Engineer: The target is an archaeal HPr domain-containing protein.

Target sequence: MAISVRLCSGRTSFEVTTGIKIDLIKASGKLKAKVATRHILLLNYMGVDVSMYPSGRMLIKAQNEESSLKIAGYLLDELGLAEPPKT

Starting minibinder: NPEEEFLMRIGKMSRRELRELYKKHLLARKAIRENWDHFTRDEKRDVRKFMKELERQIEILEEILGV

The two are predicted to dock like this:
């Protein structure tokens, strides 16, 4: 598993690529979503706006790269998708 | 048959529930339009099919609600 992050053009949005496919309908049952479809999940998590995609990509409007990675990790953990491996 | 399933589901809904569903459909359409560039090429193919279904469901709800 490889997680990467980059700043999206336009603003303080960070794109986190998790490489873990997400069933967004199932995810919407575990997270309080503003918009829930099988193609995009929009939510506010701990005060931060997040867009989540089936590929496991997330757009996170956090202050910086570190916060974005932490939030992505928390979300994967809440969904039971966090992989424990370091490799 | 997705449209037939949709019609059966909404046929059991109150007018208040229909208005709430309509708002959710509008928000879903807005979210997809605003985030179109963030879908991969492969994802866009499936999303286009979903949007056709979504637009059809919106039309149905608007007819029922008189919007």
């Amino acid at each position: 598993m490889a997680i990467s992050v980059r700043l999206c053009s336009g603003r303080t949005s960070f794109e986190v690529t998790t490489g873990i496919k997400i069933d967004l309908i199932k995810a919407s049952g575990k997270l309080k979503a503003k918009v829930a479809t099988r193609h995009i999940l929009l939510l506010n998590y701990m005060g931060v706006d997040v867009s989540m995609y089936p590929s496991g990509r997330m757009l996170i409007k956090a202050q910086n790269e570190e916060s974005s990675l932490k939030i992505a990790g928390y979300l994967l953990d809440e969904l039971g998708l966090a992989e424990p491996p370091k490799t | 048959n997705p449209e037939e399933e949709f019609l059966m589901r909404i046929g059991k809904m109150s007018r208040r529930e229909l208005r709430e569903l309509y708002k959710k459909h509008l928000l879903a359409r807005k979210a997809i339009r605003e985030n179109w560039d963030h879908f991969t090429r492969d994802e866009k193919r499936d999303v286009r099919k979903f949007m056709k279904e979504l637009e059809r469901q919106i039309e149905i709800l608007e007819e029922i609600l008189g919007v």

Analyst: All structures and binding effects here are computed rather than measured, and they could be mistaken.

Engineer: True or false: the binder substitutions A28L and A31R change binding very little.

Analyst: False; predicted binding deteriorates sharply. In the binder's helix 2, A31 rests against target V35 and L42, while A28 grazes target V35 and T37. The variant has no reliable placement, perhaps because the longer side chains crowd this largely nonpolar patch.

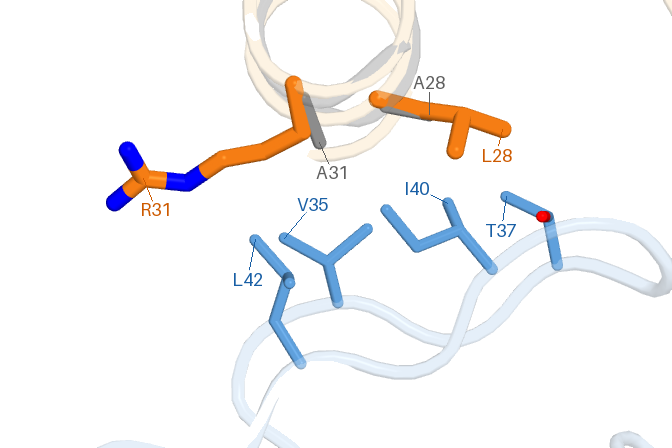
A31R and A28L overlaid on the earlier pose near target V35, T37 and L42, with old side chains gray, new ones orange and target residues blue. Only one of the repeated predictions is pictured each time, with dashes for its possible hydrogen bonds; some don't hold up in repeat predictions, and the text doesn't count them.

Engineer: Where does the N35E, F39A variant stand relative to the running best?

Analyst: Behind it, as modelled. Binder N35 contacts target I40 and hydrogen-bonds to target Y53; glutamate trades these for a salt bridge with target K61. In the binder's loop, F39A removes a ring lying against target H39 and Y53. The new contacts apparently cannot repay those losses.

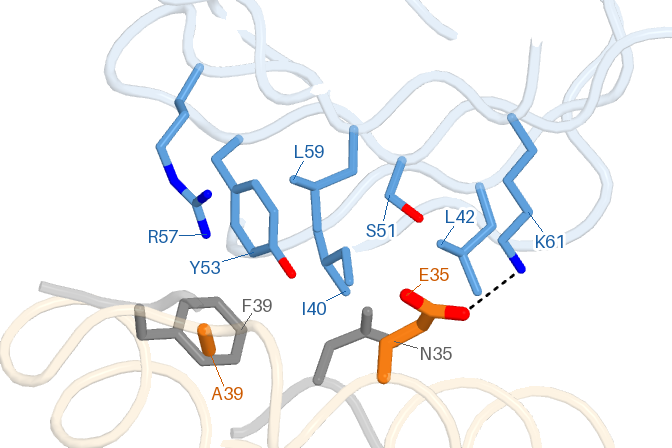
N35E and F39A near target I40, Y53, R57 and K61.

Engineer: Would L27A with A28M make a stronger or a weaker candidate?

Analyst: Neither; it is predicted to be about equivalent, so the starting design stays. Binder position 27 skims target V35 either way. Methionine at 28 makes fuller contact with target V35 and T37, without evident benefit.

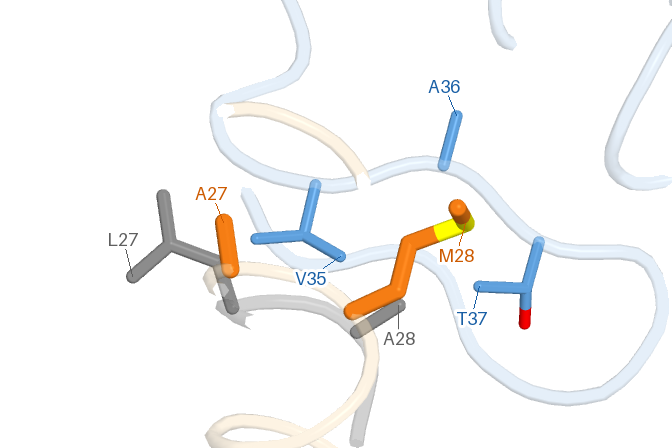
A28M and L27A near target V35, A36 and T37.

Engineer: Do E43A and F50Y make this binder stickier?

Analyst: No, far less sticky in the prediction, with no dependable bound arrangement. In binder helix 3, E43 hydrogen-bonds to target S55 and forms a salt bridge with target R57, while F50 lies against target T37 and H39. Alanine can make neither polar bond, a plausible cause, though the substitutions are not separated.

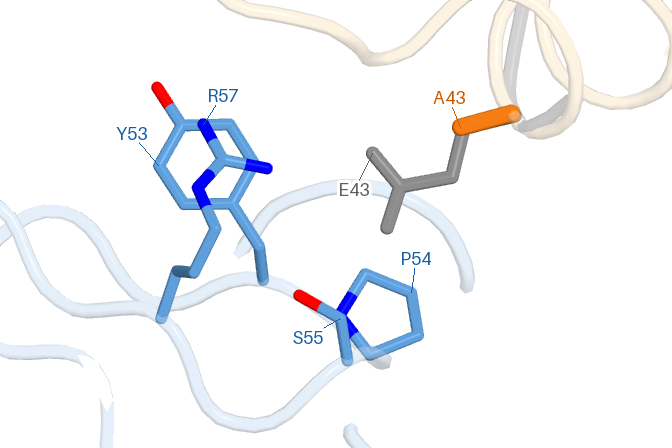
E43A overlaid on the earlier pose near target S55 and R57.

Engineer: True or false: A31Y with D46Q changes binding very little.

Analyst: False; computed binding falls steeply, and no convincing complex emerges. Binder D46 only brushes target H39, so I suspect the bulky tyrosine, which replaces an alanine nestled against target V35 and L42.

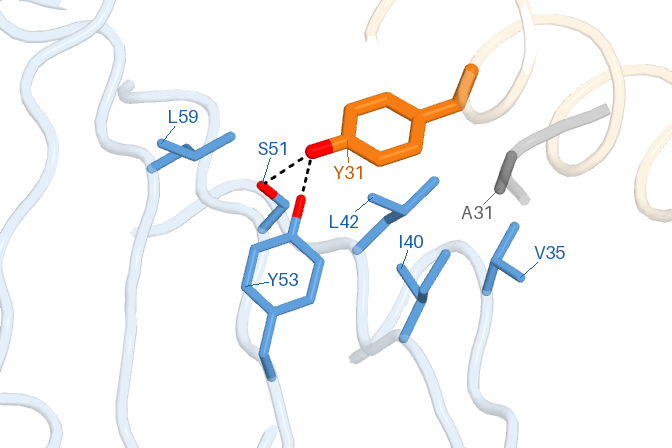
A31Y near target V35, I40 and L42.

Engineer: Where does the A31F, H38F, V47D variant stand?

Analyst: Far behind the running best, with its predicted placement uncertain. Besides enlarging binder position 31, it replaces H38, which contacts target Y53 and L59 and has a backbone hydrogen bond with target R57. It also puts a charge where binder V47 meets target H39. Any of these could contribute.

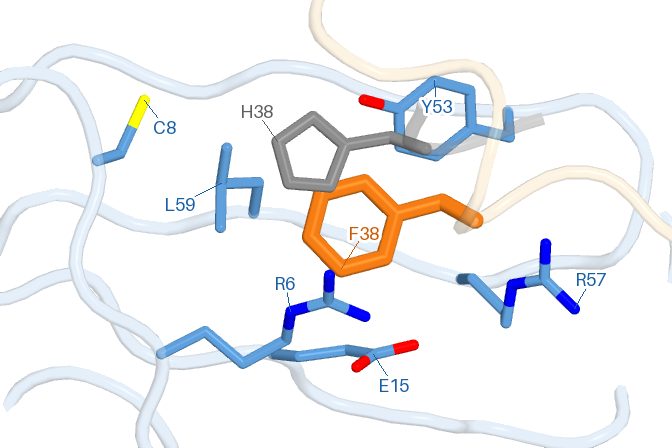
H38F near target Y53, R57 and L59.

Engineer: Would P2A with A28G be a stronger or a weaker candidate?

Analyst: Stronger, the prediction suggests, and it becomes the running best. Binder position 2, in helix 1, has no lasting target contact, and G28 grazes target V35 and T37 as alanine does. Binder N35 even loses its hydrogen bond to target Y53. The contacts don't explain the gain.

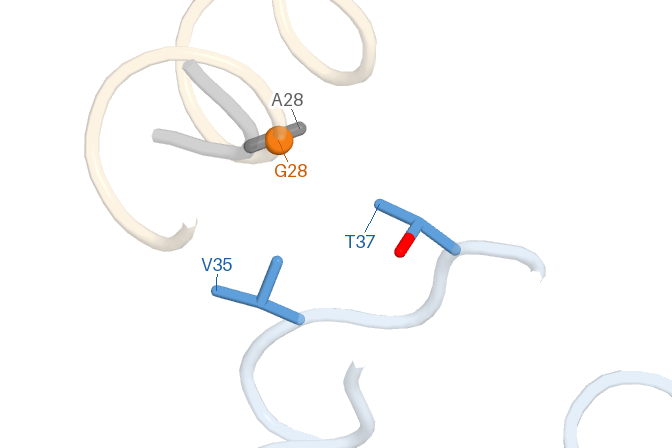
A28G near target V35 and T37.

Engineer: Do R9M, R33K and D46P make it stickier?

Analyst: Yes, stickier as modelled, and all three carry forward. Binder positions 9 and 33 make no consistent target contact before or after, and position 46 still just brushes target H39. Proline restricts the backbone and might reshape helix 3, but the contacts offer no explanation.

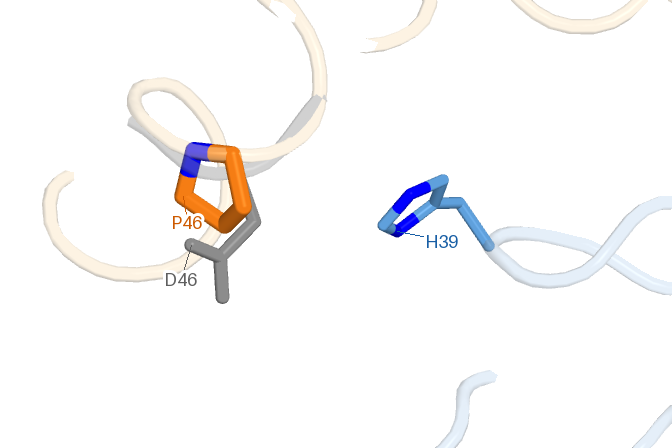
D46P near target H39.

Engineer: True or false: compared with the running best, A31D with P46L changes binding very little.

Analyst: False; expected binding deteriorates greatly, leaving no trustworthy pose. Binder P46 is marginal to the interface, whereas aspartate at 31 would face target V35 and L42. Burying a charge against those nonpolar side chains is probably costly, although losing the proline may also matter.

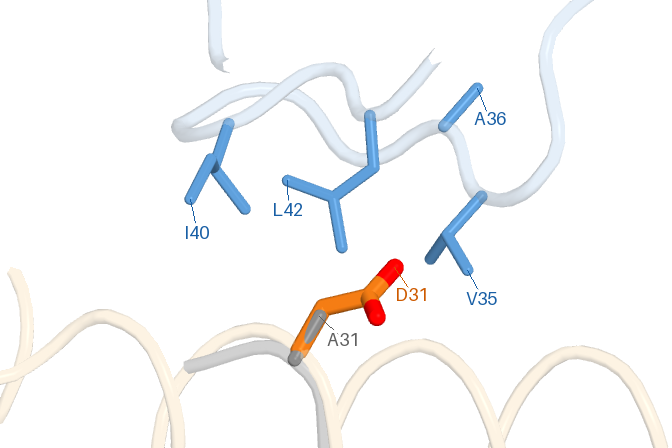
A31D overlaid on the earlier pose near target V35 and L42.

Engineer: How does L27M with E43I compare with the running best?

Analyst: It is predicted to fall far behind, without a settled binding position. In the running best, L27 leans on target V35 and E43 pairs with target R57. Isoleucine cannot form that salt bridge, which again suggests the glutamate matters.

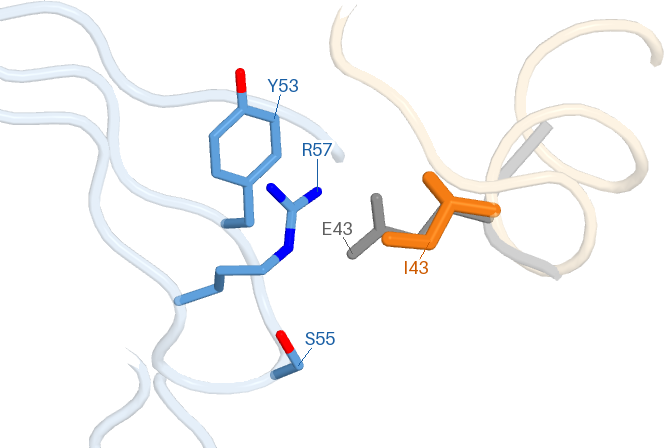
E43I overlaid on the earlier pose near target Y53, S55 and R57.

Engineer: Would L27M with N35S be stronger or weaker?

Analyst: Much weaker, by prediction. Binder M27 keeps leucine's contact with target V35. Where binder N35 sits against target I40, the shorter serine scarcely reaches target I40 and Y53. That looser fit seems the likelier cause, though methionine is not cleared.

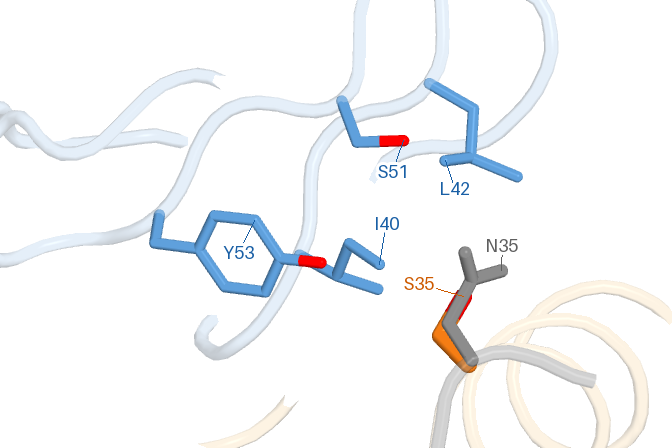
N35S near target I40 and Y53.

Engineer: Do G28F and F39L make the binder stickier?

Analyst: No, it is computed to be much less sticky. Binder F28 gains contact with target V35 and T37, but L39 holds only target Y53, where F39 also covers target H39 and I40. Binder A31 loses target L42, and binder N35 loses target I40. Despite some new contacts elsewhere, helix 2 and the loop may sit less snugly.

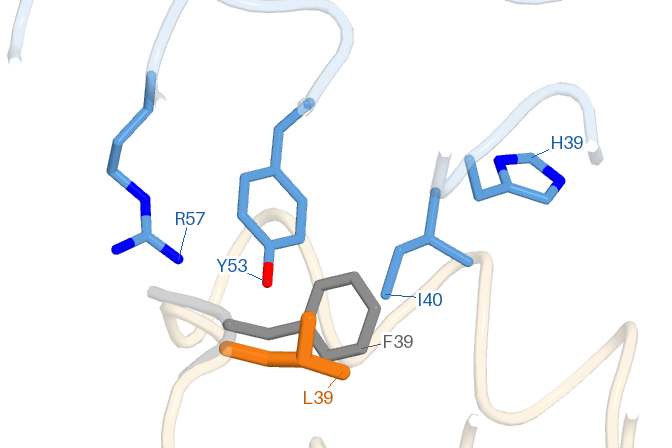
F39L near target H39, I40 and Y53.

Engineer: True or false: H38K with E43Q changes binding very little.

Analyst: False; modelled binding worsens greatly, and the placement is unresolved. Binder H38 touches target L59 and has a backbone hydrogen bond with target R57, the partner of binder E43. Glutamine removes the negative charge and lysine adds a positive one, which probably suits that arginine poorly.

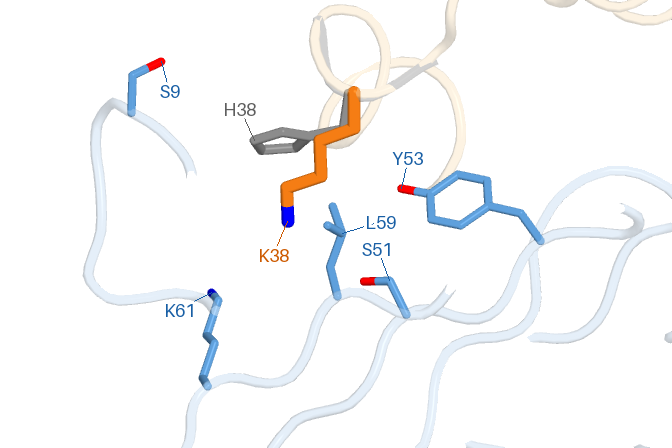
H38K overlaid on the earlier pose near target Y53, L59 and K61.

Engineer: Where does D37E with H38N stand relative to the running best?

Analyst: Ahead in the prediction, so both are kept. Binder N38 preserves the backbone bond with target R57 and the contact with target L59, while position 37 still lacks a steady partner. Binder F50 also gains contact with target R38. A smaller polar residue may fit better at the end of helix 2, but neither substitution is isolated.

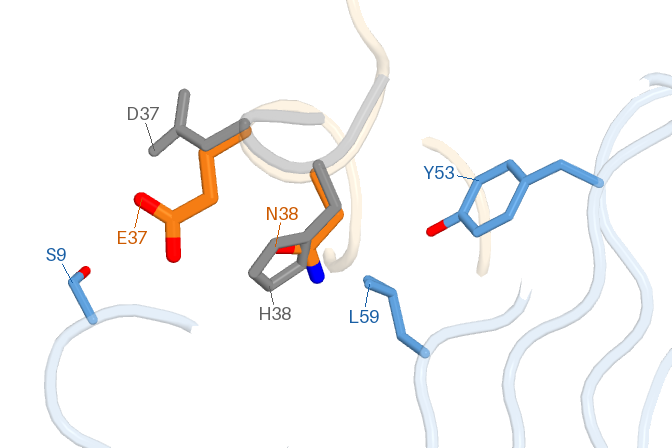
H38N and D37E near target S9, Y53 and L59.

Engineer: Would N38S with F50Y be a stronger or a weaker candidate?

Analyst: Stronger, as computed, making it the running best. Binder S38 gives up target L59 but has backbone hydrogen bonds with target R6 and R57, plus a hydrogen bond to target Y53. That network may explain the gain, since binder Y50 covers target T37, R38 and H39 just as phenylalanine does. Binder T40 gains target R57, while binder A31 loses target L42. Tyrosine being tolerated here also points toward E43A as the trouble in their earlier pairing.

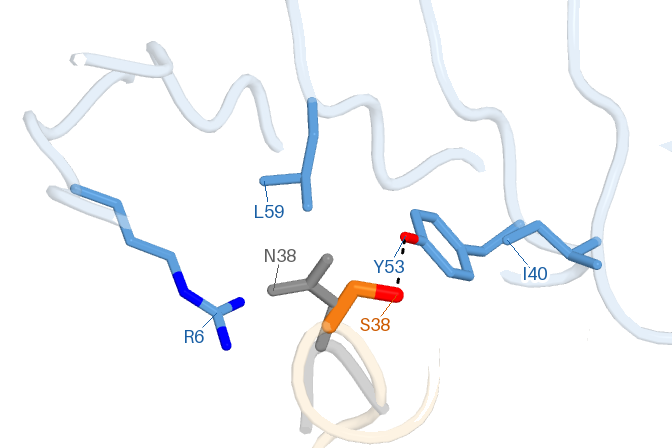
N38S near target R6, Y53 and L59.

Engineer: Do N35V and S38W make it stickier?

Analyst: No, it is expected to be far less sticky. Binder V35 still meets target I40. Binder W38 spreads over target R6, C8, S13 and L59, but loses serine's hydrogen bonds with target R6 and Y53. Binder E37's backbone bond with target R6 also goes, as does binder E53's salt bridge with target R38. Extra packing seems a poor exchange for these polar links.

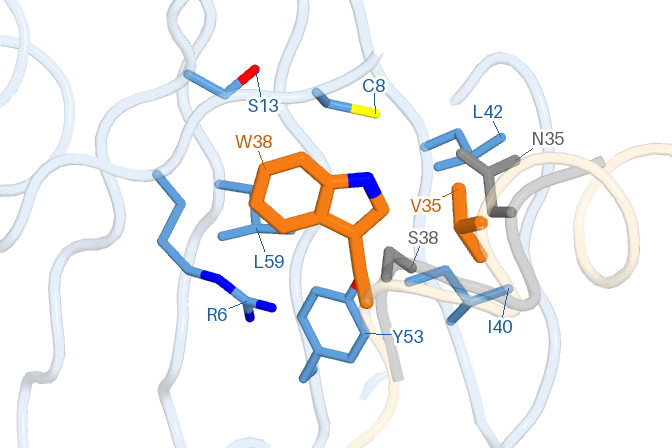
S38W and N35V near target R6, C8, S13, I40 and L59.

Engineer: Which design comes out best overall?

Analyst: The one carrying P2A, R9M, A28G, R33K, D37E, H38S (by way of asparagine), D46P and F50Y. It is predicted to bind far better than the start, with a confidently modelled interface.

Final sequence: NAEEEFLMMIGKMSRRELRELYKKHLLGRKAIKENWESFTRDEKRPVRKYMKELERQIEILEEILGV

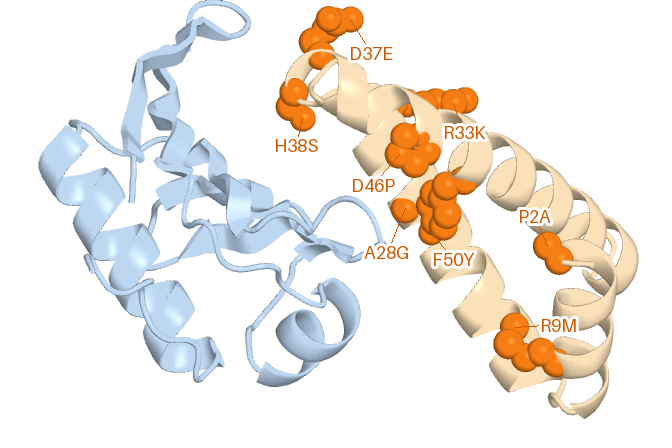
The final complex, with the target pale blue, the binder pale orange and side chains that differ from the start as orange spheres.

Engineer: What does this target want from a binder?

Analyst: Every variant combines substitutions, so these preferences are inferred. Along binder helix 2, the predictions favor a small alanine at 31 against target V35, with L27 alongside, glycine at 28, and asparagine at 35 against target I40. At binder position 38 they favor a small polar residue, best of all serine, hydrogen-bonding to target Y53 and making backbone bonds with target R6 and R57.

In the binder's loop, they favor phenylalanine at 39 across target H39, I40 and Y53. In helix 3, they favor glutamate at 43 paired with target R57 and an aromatic ring at 50 over target T37, R38 and H39. Binder V47 against target H39 and binder E53 paired with target R38 complete that face.

The predictions disfavor bulk or charge at binder position 31, replacing N35, large aromatics or lysine at 38, shrinking F39, and removing the charge at 43. Added contact alone does not reliably improve predicted binding, especially when it displaces existing hydrogen bonds or packing.